# A nanobody interface with an SMI1/KNR4 family protein

A loop asparagine, lying between two aspartates, is the most distinctive residue of this site on an SMI1/KNR4 family protein from Hymenobacteraceae. The starting nanobody (VHH) hydrogen-bonds to it from several positions in CDR2. Every structure and every statement about binding here comes from computation, not measurement.

Target sequence: MEILERLKNLSQPVPNPPPLPTAMDVKNAEEKLVVKFPPSYVKYQLDYSNLFFGTFEPYQLFEDGSYADLINSVKEARESGLPNHLLPFLEDNGDYFCFDLTSTPPEYEIKFWSHNGTSNEKWVNFLEWVEKCWIDEHV

Starting nanobody: QVQLQESGGGLVQAGGSLRLSCAASGNTLFIKNTGWYRQAPGKEREFVAGIGHRSTNYADSVKGRFTISRDNAKNTVYLQMNSLKPEDTAVYYCAARLLGEPPPYWGQGTQVTVSS

The predicted pose of the binder on its target:
């Protein structure tokens, strides 16, 4: 998993990093959201989701009080107008990076959704998004 | 440990313009996004505009009149305020949200007064 190890090697220390979720936390989130997460996103969550790099802070799978969690964040995004077929995993100042659940499973394409207009940007899967958008745009 | 200093406020006639600046110092590499908020006397502080990595966002009351921008070389975020109205009168605050930390850092505020 070269891309996620690159992310880890670039990561920035923070005072109180979140704990990593367990496999049960993943199952619970999938059940609550009625989705099957992409395998690469599950790998990210289980092994890499306590990393910080650049300006992005993807949602945690559980409530920590200090970090935005996926379940509550999806609810808030729906209230803000995010379509049901887009599953957000990251907020950038009120706009969202999302899995497009109408695309091909198990990895799904990634879309950027903005309140300020339509975006044509997409990535073929989560790992491409991590490399091209998260890593390459912040180095 | 981020410090924010606002500047650029003042008195302006309705229909006029001002540009506010929010200069950041300290651990600025950790700033996730920066926003402008305002508070009129006796009212709650309200969101005005925010800027993240790819995103800008505005309150409905200022869309089309205010523009947020950033100069990364100066660690400064700007709010260009055009077509000002008396109801824009407030103390304007910038706030920075950092990676991994829950509370935002706030500046001291700058007064904007729009006379009719």
């Amino acid at each position: 998993m070269e891309i996620l190890e690159r992310l880890k090697n670039l990561s920035q220390p923070v005072p109180n990093p979140p704990p990593l979720p367990t496999a049960m936390d993943v199952k619970n989130a999938e059940e609550k959201l009625v989705v099957k997460f992409p395998p690469s996103y599950v790998k990210y969550q289980l092994d890499y989701s306590n990393l910080f790099f650049g300006t992005f802070e993807p949602y945690q799978l559980f409530e920590d009080g200090s970090y935005a969690d996926l379940i509550n964040s999806v609810k808030e995004a729906r209230e803000s107008g995010l379509p049901n077929h887009l599953l957000p995993f990251l907020e950038d100042n009120g706009d969202y990076f999302c899995f497009d659940l109408t695309s091909t499973p198990p990895e799904y394409e990634i879309k950027f959704w903005s309140h300020n207009g339509t975006s044509n940007e997409k990535w073929v899967n989560f790992l491409e998004w991590v490399e091209k958008c998260w890593i390459d745009e912040h180095v | 440990q981020v410090q924010l200093q606002e500047s650029g406020g003042g008195l302006v006639q309705a229909g006029g313009s001002l540009r506010l600046s929010c200069a950041a110092s300290g651990n600025t590499l950790f700033i996730k996004n920066t926003g402008w908020y305002r508070q009129a006397p006796g009212k709650e502080r309200e969101f005005v505009a925010g800027i993240g990595h790819r995103s800008t966002n505005y309150a409905d009351s200022v869309k089309g009149r205010f523009t947020i921008s950033r100069d990364n070389a100066k660690n400064t975020v700007y709010l260009q305020m055009n077509s000002l109205k008396p109801e824009d009168t407030a103390v304007y605050y910038c706030a920075a949200r950092l990676l991994g930390e829950p509370p935002p850092y706030w500046g001291q505020g700058t007064q904007v007064t729009v006379s009719s």

Residues are numbered sequentially along each chain, not by an antibody scheme, and all mutations are in the binder. At the outset, CDR2 meets that asparagine, target Asn93, along with Asp92 and Asp95, while CDR1 and CDR3 lie against the target loop running from Phe52 to Glu57. Each candidate is made from, and compared with, the best design so far.

## CDR2 and its flanking loops

The first candidate, N33H/S55M/G100T, gives a large predicted loss and has no reliable docked structure. In the starting design, binder Ser55 hydrogen-bonds to target Asp92, Asn93 and Asp95, binder Gly100 bonds through its backbone to target Glu57, and binder Asn33 only grazes target Asn93. Methionine lacks the serine's hydroxyl, a plausible cost in such a polar spot, although the mutations are not separated.

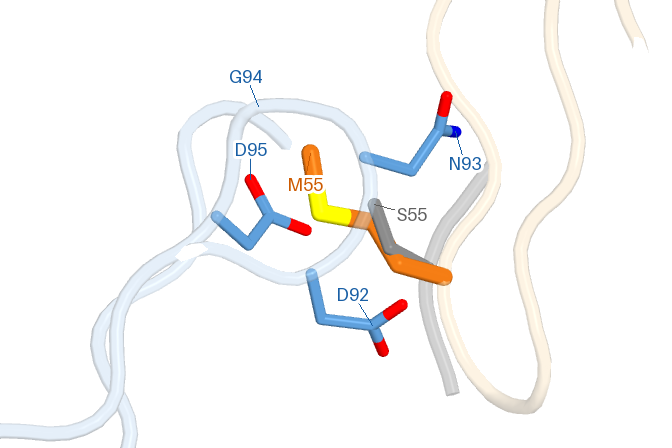
S55M overlaid on the earlier pose near target Asp92, Asn93 and Asp95, with the old side chain gray, the new one orange and target residues blue. The close-ups each come from a single predicted structure, whose polar contacts are dashed; a bond that most other predictions lack is treated as absent in the text.

K32R/H53I/P103D is predicted to bind far more weakly, and its placement is uncertain. Binder Lys32 normally forms a salt bridge with target Glu57, whereas binder Pro103 has no stable contact. Binder His53 rests against target Phe56, Glu137 and His138 and hydrogen-bonds to Glu137. Arginine preserves the charge at 32, but isoleucine cannot supply a side-chain hydrogen bond at 53, which may contribute to the loss.

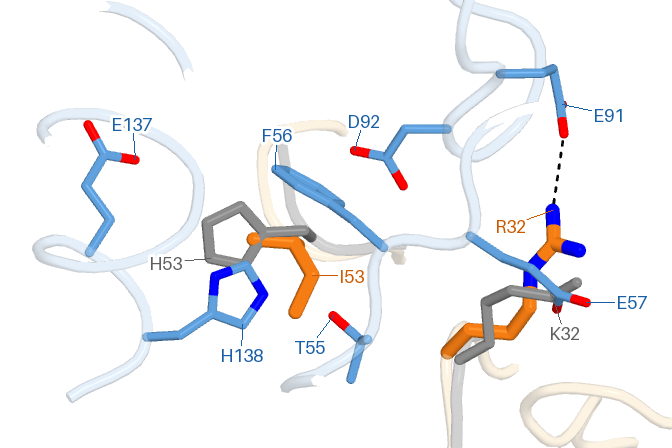
H53I and K32R with target Thr55, Phe56, Glu57, Glu137 and His138.

With I31H/I51R/G52K, the modelled interface deteriorates sharply and no dependable pose emerges. The original residues make only glancing contacts: binder Ile31 with target Thr55, and binder Ile51 and Gly52 around target Asn93. Lost contacts therefore explain little. The long, charged replacements might crowd or reshape CDR2.

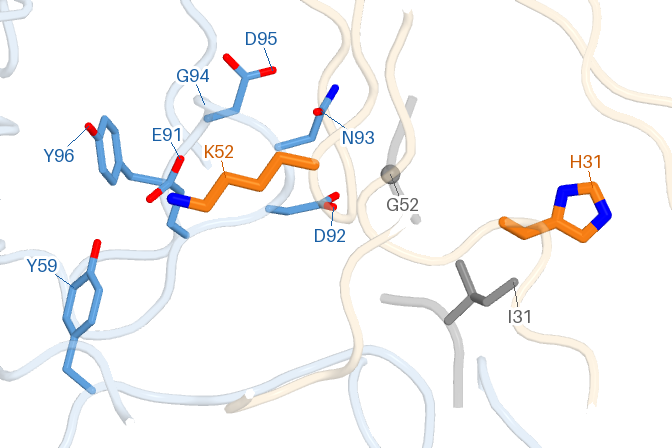
I31H and G52K superimposed on the earlier pose, beside target residues Glu91 to Tyr96.

G50Q/H53L/G100N is a much poorer predicted binder, again without a trustworthy pose. Binder Gly50 and Gly100 make backbone hydrogen bonds to target Asn93 and Glu57, respectively, and adding side chains could disturb these close approaches. Leucine also removes the ring through which binder His53 bonds to target Glu137. Any of the changes could be responsible, and the starting design remains the best so far.

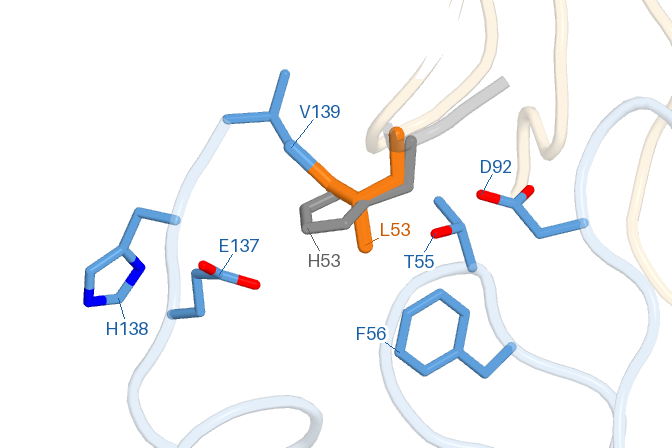
H53L among target Phe56, Asp92, Glu137 and His138.

## The acidic surfaces

E101N is predicted to strengthen binding and is carried forward. Binder Glu101, in CDR3, has no persistent partner, whereas Asn101 hydrogen-bonds to target Glu57 and the backbone of target Ser66. Binder Asn33 also settles against target Asn93. The likely explanation is that a neutral amide can donate hydrogen bonds where a carboxylate would face a like charge.

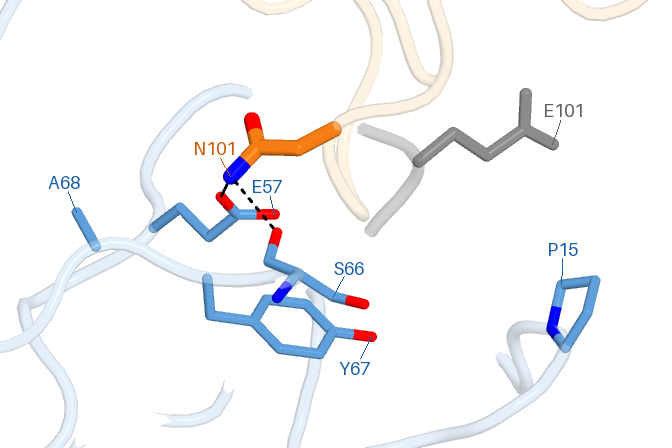
E101N near target Glu57, Ser66, Tyr67 and Ala68.

R54K brings a further predicted gain and is also retained. Binder Arg54, in CDR2, lies against target Phe97, Phe112 and Trp123, forms salt bridges with Glu121 and Glu137, and bonds through its backbone to Asp92. Lysine keeps all of this and adds packing against target Glu121 and Cys133, while neighbouring binder Ser55 engages target Asn93 more fully. The slimmer side chain may fit better among the aromatic rings while still delivering a positive charge to the glutamates.

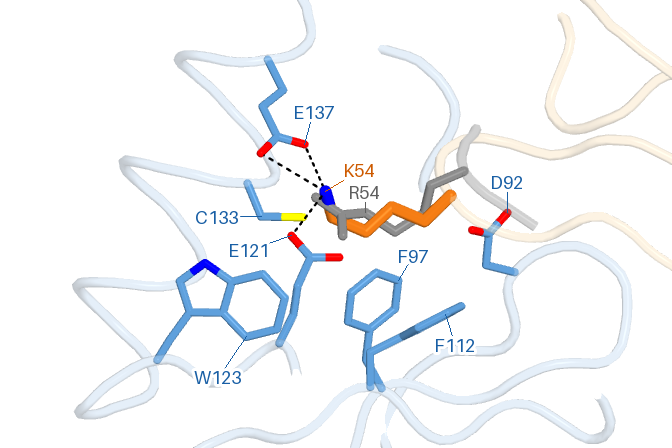
R54K surrounded by target Phe97, Phe112, Glu121, Trp123, Cys133 and Glu137.

## Around target Asn93

For N33R, the predicted loss is large. Binder Asn33, in CDR1, sits against target Asn93, but arginine only brushes that residue and Glu91, forming no salt bridge. Small contact gains at binder Lys32 and Ser55 do not compensate. The position seems to suit a compact side chain, although the contact changes alone hardly account for so large a drop.

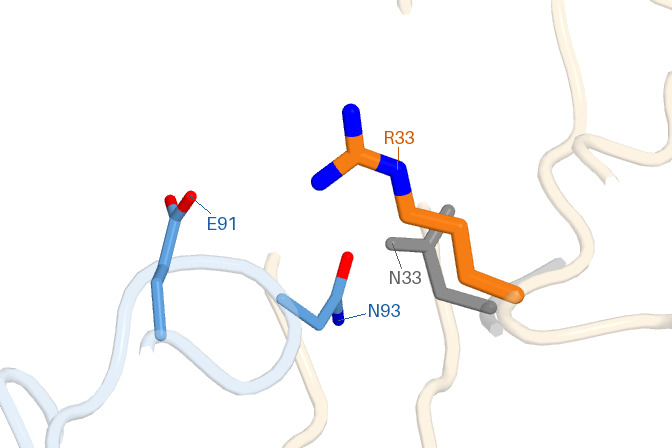
N33R beside target Glu91 and Asn93.

I31Q/G50F/S55H is predicted to weaken binding greatly, leaving the complex without a well-defined arrangement. Binder Ile31 has little contact to lose. The other mutations put rings where binder Gly50 bonds to target Asn93 and where binder Ser55 nestles among target Asp92, Asn93 and Asp95. Crowding is a reasonable inference, though it cannot be assigned to one position. The best design so far still carries just R54K/E101N.

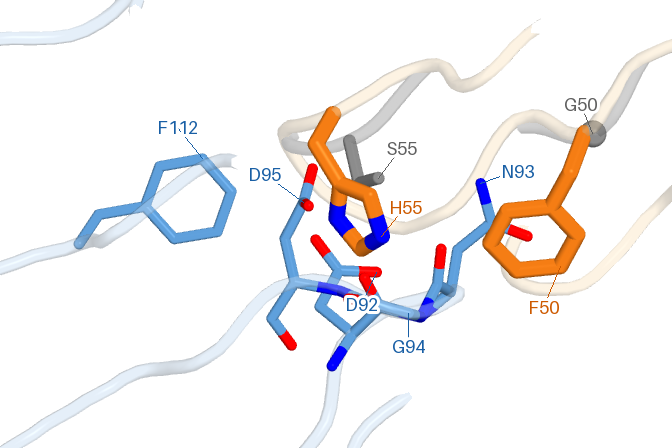
S55H and G50F laid onto the earlier pose, near target Asp92, Asn93, Asp95 and Phe112.

## The surface beside target Gln12

The modelled interface improves with L99W, which is kept. Binder Leu99, in CDR3, contacts target Phe52 and Glu57. Tryptophan gives up the Glu57 contact but spreads across target Gln12, Val14, Phe52, Phe53 and Gly54, and hydrogen-bonds to the Gly54 backbone. Its broad indole ring appears well matched to this largely nonpolar patch, with a ring NH available for a backbone carbonyl.

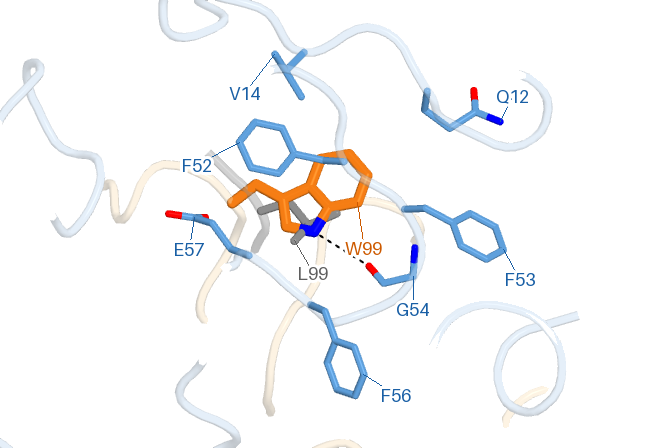
L99W against target Gln12, Val14, Phe52, Phe53 and Gly54.

L29Y/F30S/I51Q is a better predicted binder and becomes the best design so far. In CDR1, binder Tyr29 rests against target Gln12, which Leu29 only skims. Binder Ser30 has no lasting contact, but Phe30 is by now only marginally engaged. Binder Gln51, like the isoleucine it replaces, scarcely reaches target Asn93, and binder Lys32 gains packing against target Thr55. The tyrosine is the most visible change at the interface, yet the gain belongs to the mutations together.

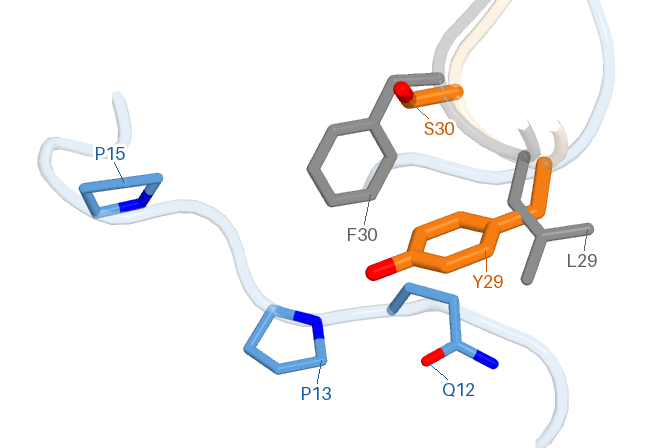
L29Y and F30S near target Gln12, Pro13 and Pro15.

## The CDR2 and CDR3 side chains

H53I on its own produces a large predicted loss, with no credible pose. In the best design so far, binder His53 contacts target Phe56 and hydrogen-bonds to both Glu137 and His138. Isoleucine offers neither a flat ring nor polar side-chain atoms, which probably matters at this partly aromatic, partly polar site. The result suggests that H53I could have been enough to cause the earlier loss with K32R/H53I/P103D.

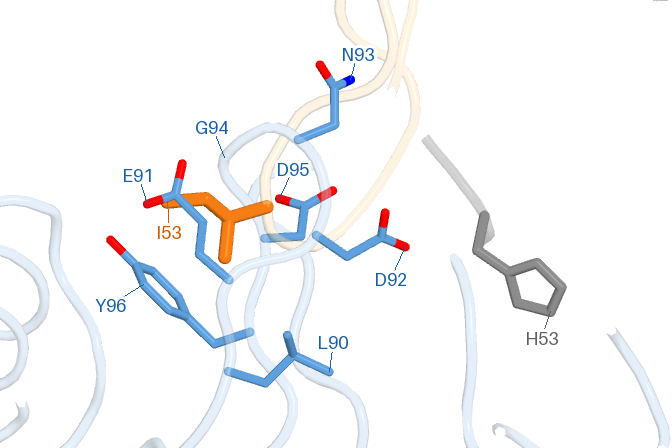
H53I placed on the earlier pose, with target residues Leu90 to Tyr96.

The W99D candidate is predicted to bind much more weakly and cannot be placed with confidence. Aspartate replaces the binder ring that covers target Val14, Phe52 and Phe53 and bonds to the Gly54 backbone. A short, negative side chain is presumably a poor partner for that surface, particularly with target Glu57 nearby.

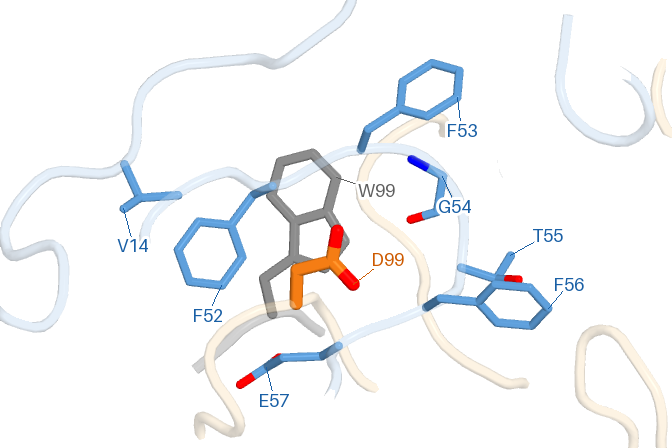
W99D overlaid on the earlier pose, near target Val14, Phe52, Phe53 and Glu57.

Under H53F/K54R/W99L, the modelled interface deteriorates markedly. Binder Phe53 retains the histidine's packing and its backbone bond to target Asp92, but loses the hydrogen bonds to target Glu137 and His138. Binder Arg54 keeps the salt bridges without touching target Trp123, and binder Leu99 reaches only target Phe52. Elsewhere, binder Ser55 loses a hydrogen bond to target Asn93, while binder Asn101 gains one to target Glu57. Because K54R and W99L undo earlier predicted gains, the cost of phenylalanine itself is unknown.

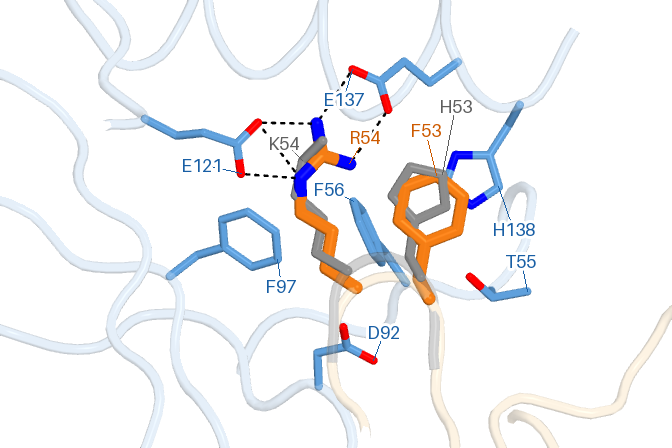
K54R and H53F with target Phe56, Phe97, Glu121, Glu137 and His138.

Q51Y is a far poorer predicted binder, with no settled pose. Binder Gln51 has only a faint contact with target Asn93, so the contacts do not explain the result. Isoleucine and glutamine are both accommodated here, and a bulky ring may disturb the shape of CDR2.

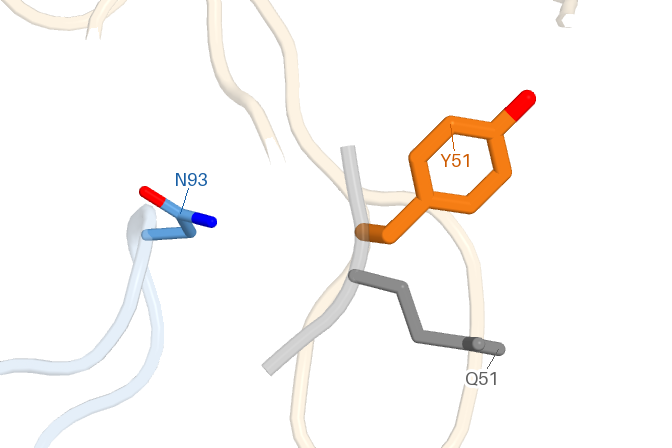
Q51Y next to target Asn93.

A large predicted loss follows K54Y, for which the docking is unreliable. Binder Lys54 both lies among the target's aromatic rings and pairs with target Glu121 and Glu137. Tyrosine might seem to suit the rings, but it is rigid and uncharged. Since lysine and arginine each form the salt bridges, the site probably needs a positive charge on a flexible stalk.

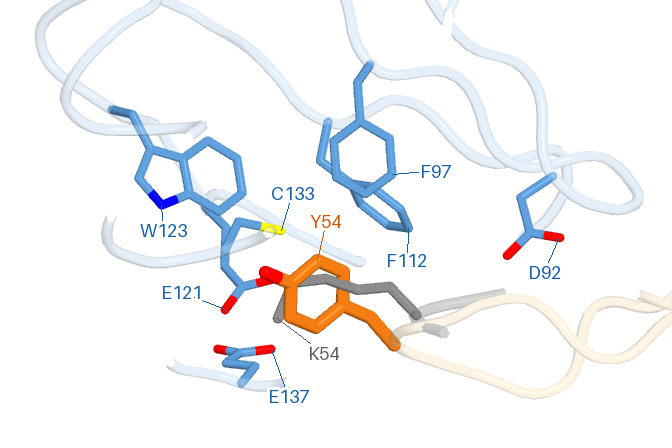
K54Y among target Phe97, Phe112, Glu121, Trp123 and Glu137.

W99F is predicted to weaken binding, though less severely than W99D. Binder Phe99 contacts target Phe52, Thr55 and Glu57, much as the starting leucine does, and loses Gln12, Val14, Phe53 and the hydrogen bond to Gly54. Binder Lys32 also loses contact with target Thr55, and binder Gly100 its backbone bond to target Ser66. Aromatic character alone seems insufficient without the indole's reach and NH.

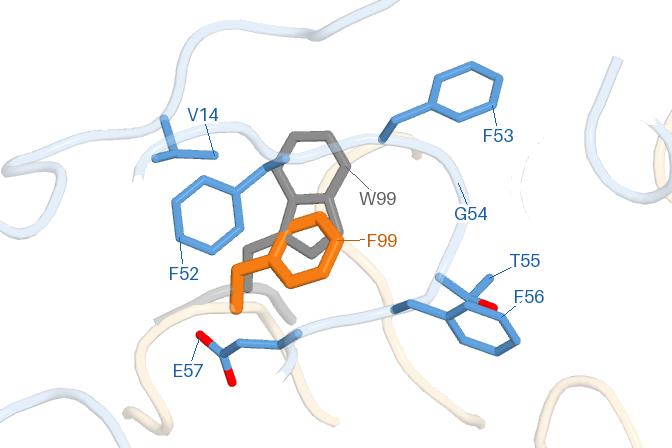
W99F with target Val14 and the loop from Phe52 to Glu57.

## The whole interface

The best design overall carries L29Y/F30S/I51Q/R54K/L99W/E101N. It is predicted to bind far more tightly than the starting nanobody, and its interface is modelled with confidence.

Final nanobody: QVQLQESGGGLVQAGGSLRLSCAASGNTYSIKNTGWYRQAPGKEREFVAGQGHKSTNYADSVKGRFTISRDNAKNTVYLQMNSLKPEDTAVYYCAARLWGNPPPYWGQGTQVTVSS

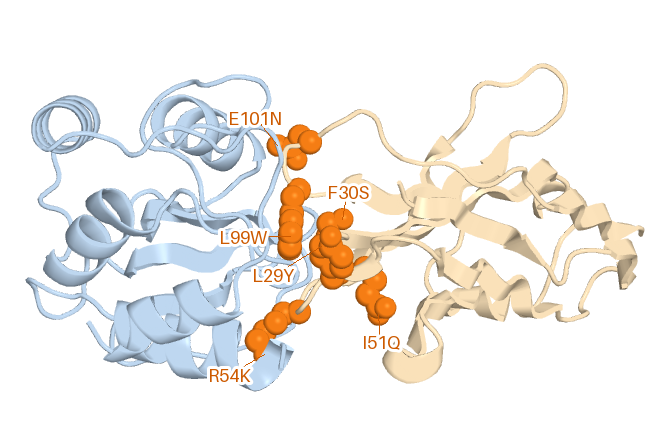
The final complex, with the target pale blue, the binder pale orange and side chains that differ from the start shown as orange spheres.

The predictions favor an interface centred on CDR2. Binder position 53 suits histidine, a ring that can lie against target Phe56 and hydrogen-bond to Glu137 and His138. Position 54 suits a flexible cation, lysine ahead of arginine, to pass the target's aromatic rings and pair with Glu121 and Glu137. Binder Gly50 and Ser55 hold the region around target Asn93, and keeping them small is prudent, although they are only ever changed alongside other positions.

In CDR3, the predictions favor tryptophan at 99 for the patch around target Phe52, and a neutral amide at 101 near target Ser66 and Glu57. In CDR1, binder Lys32 supplies a salt bridge to target Glu57 and Asn33 a compact contact with target Asn93, while Tyr29 is supported only as part of a combination. They disfavor arginine at binder position 33, tyrosine at 51 or 54, isoleucine at 53, a smaller side chain at 99, and a negative charge at 99 or 101.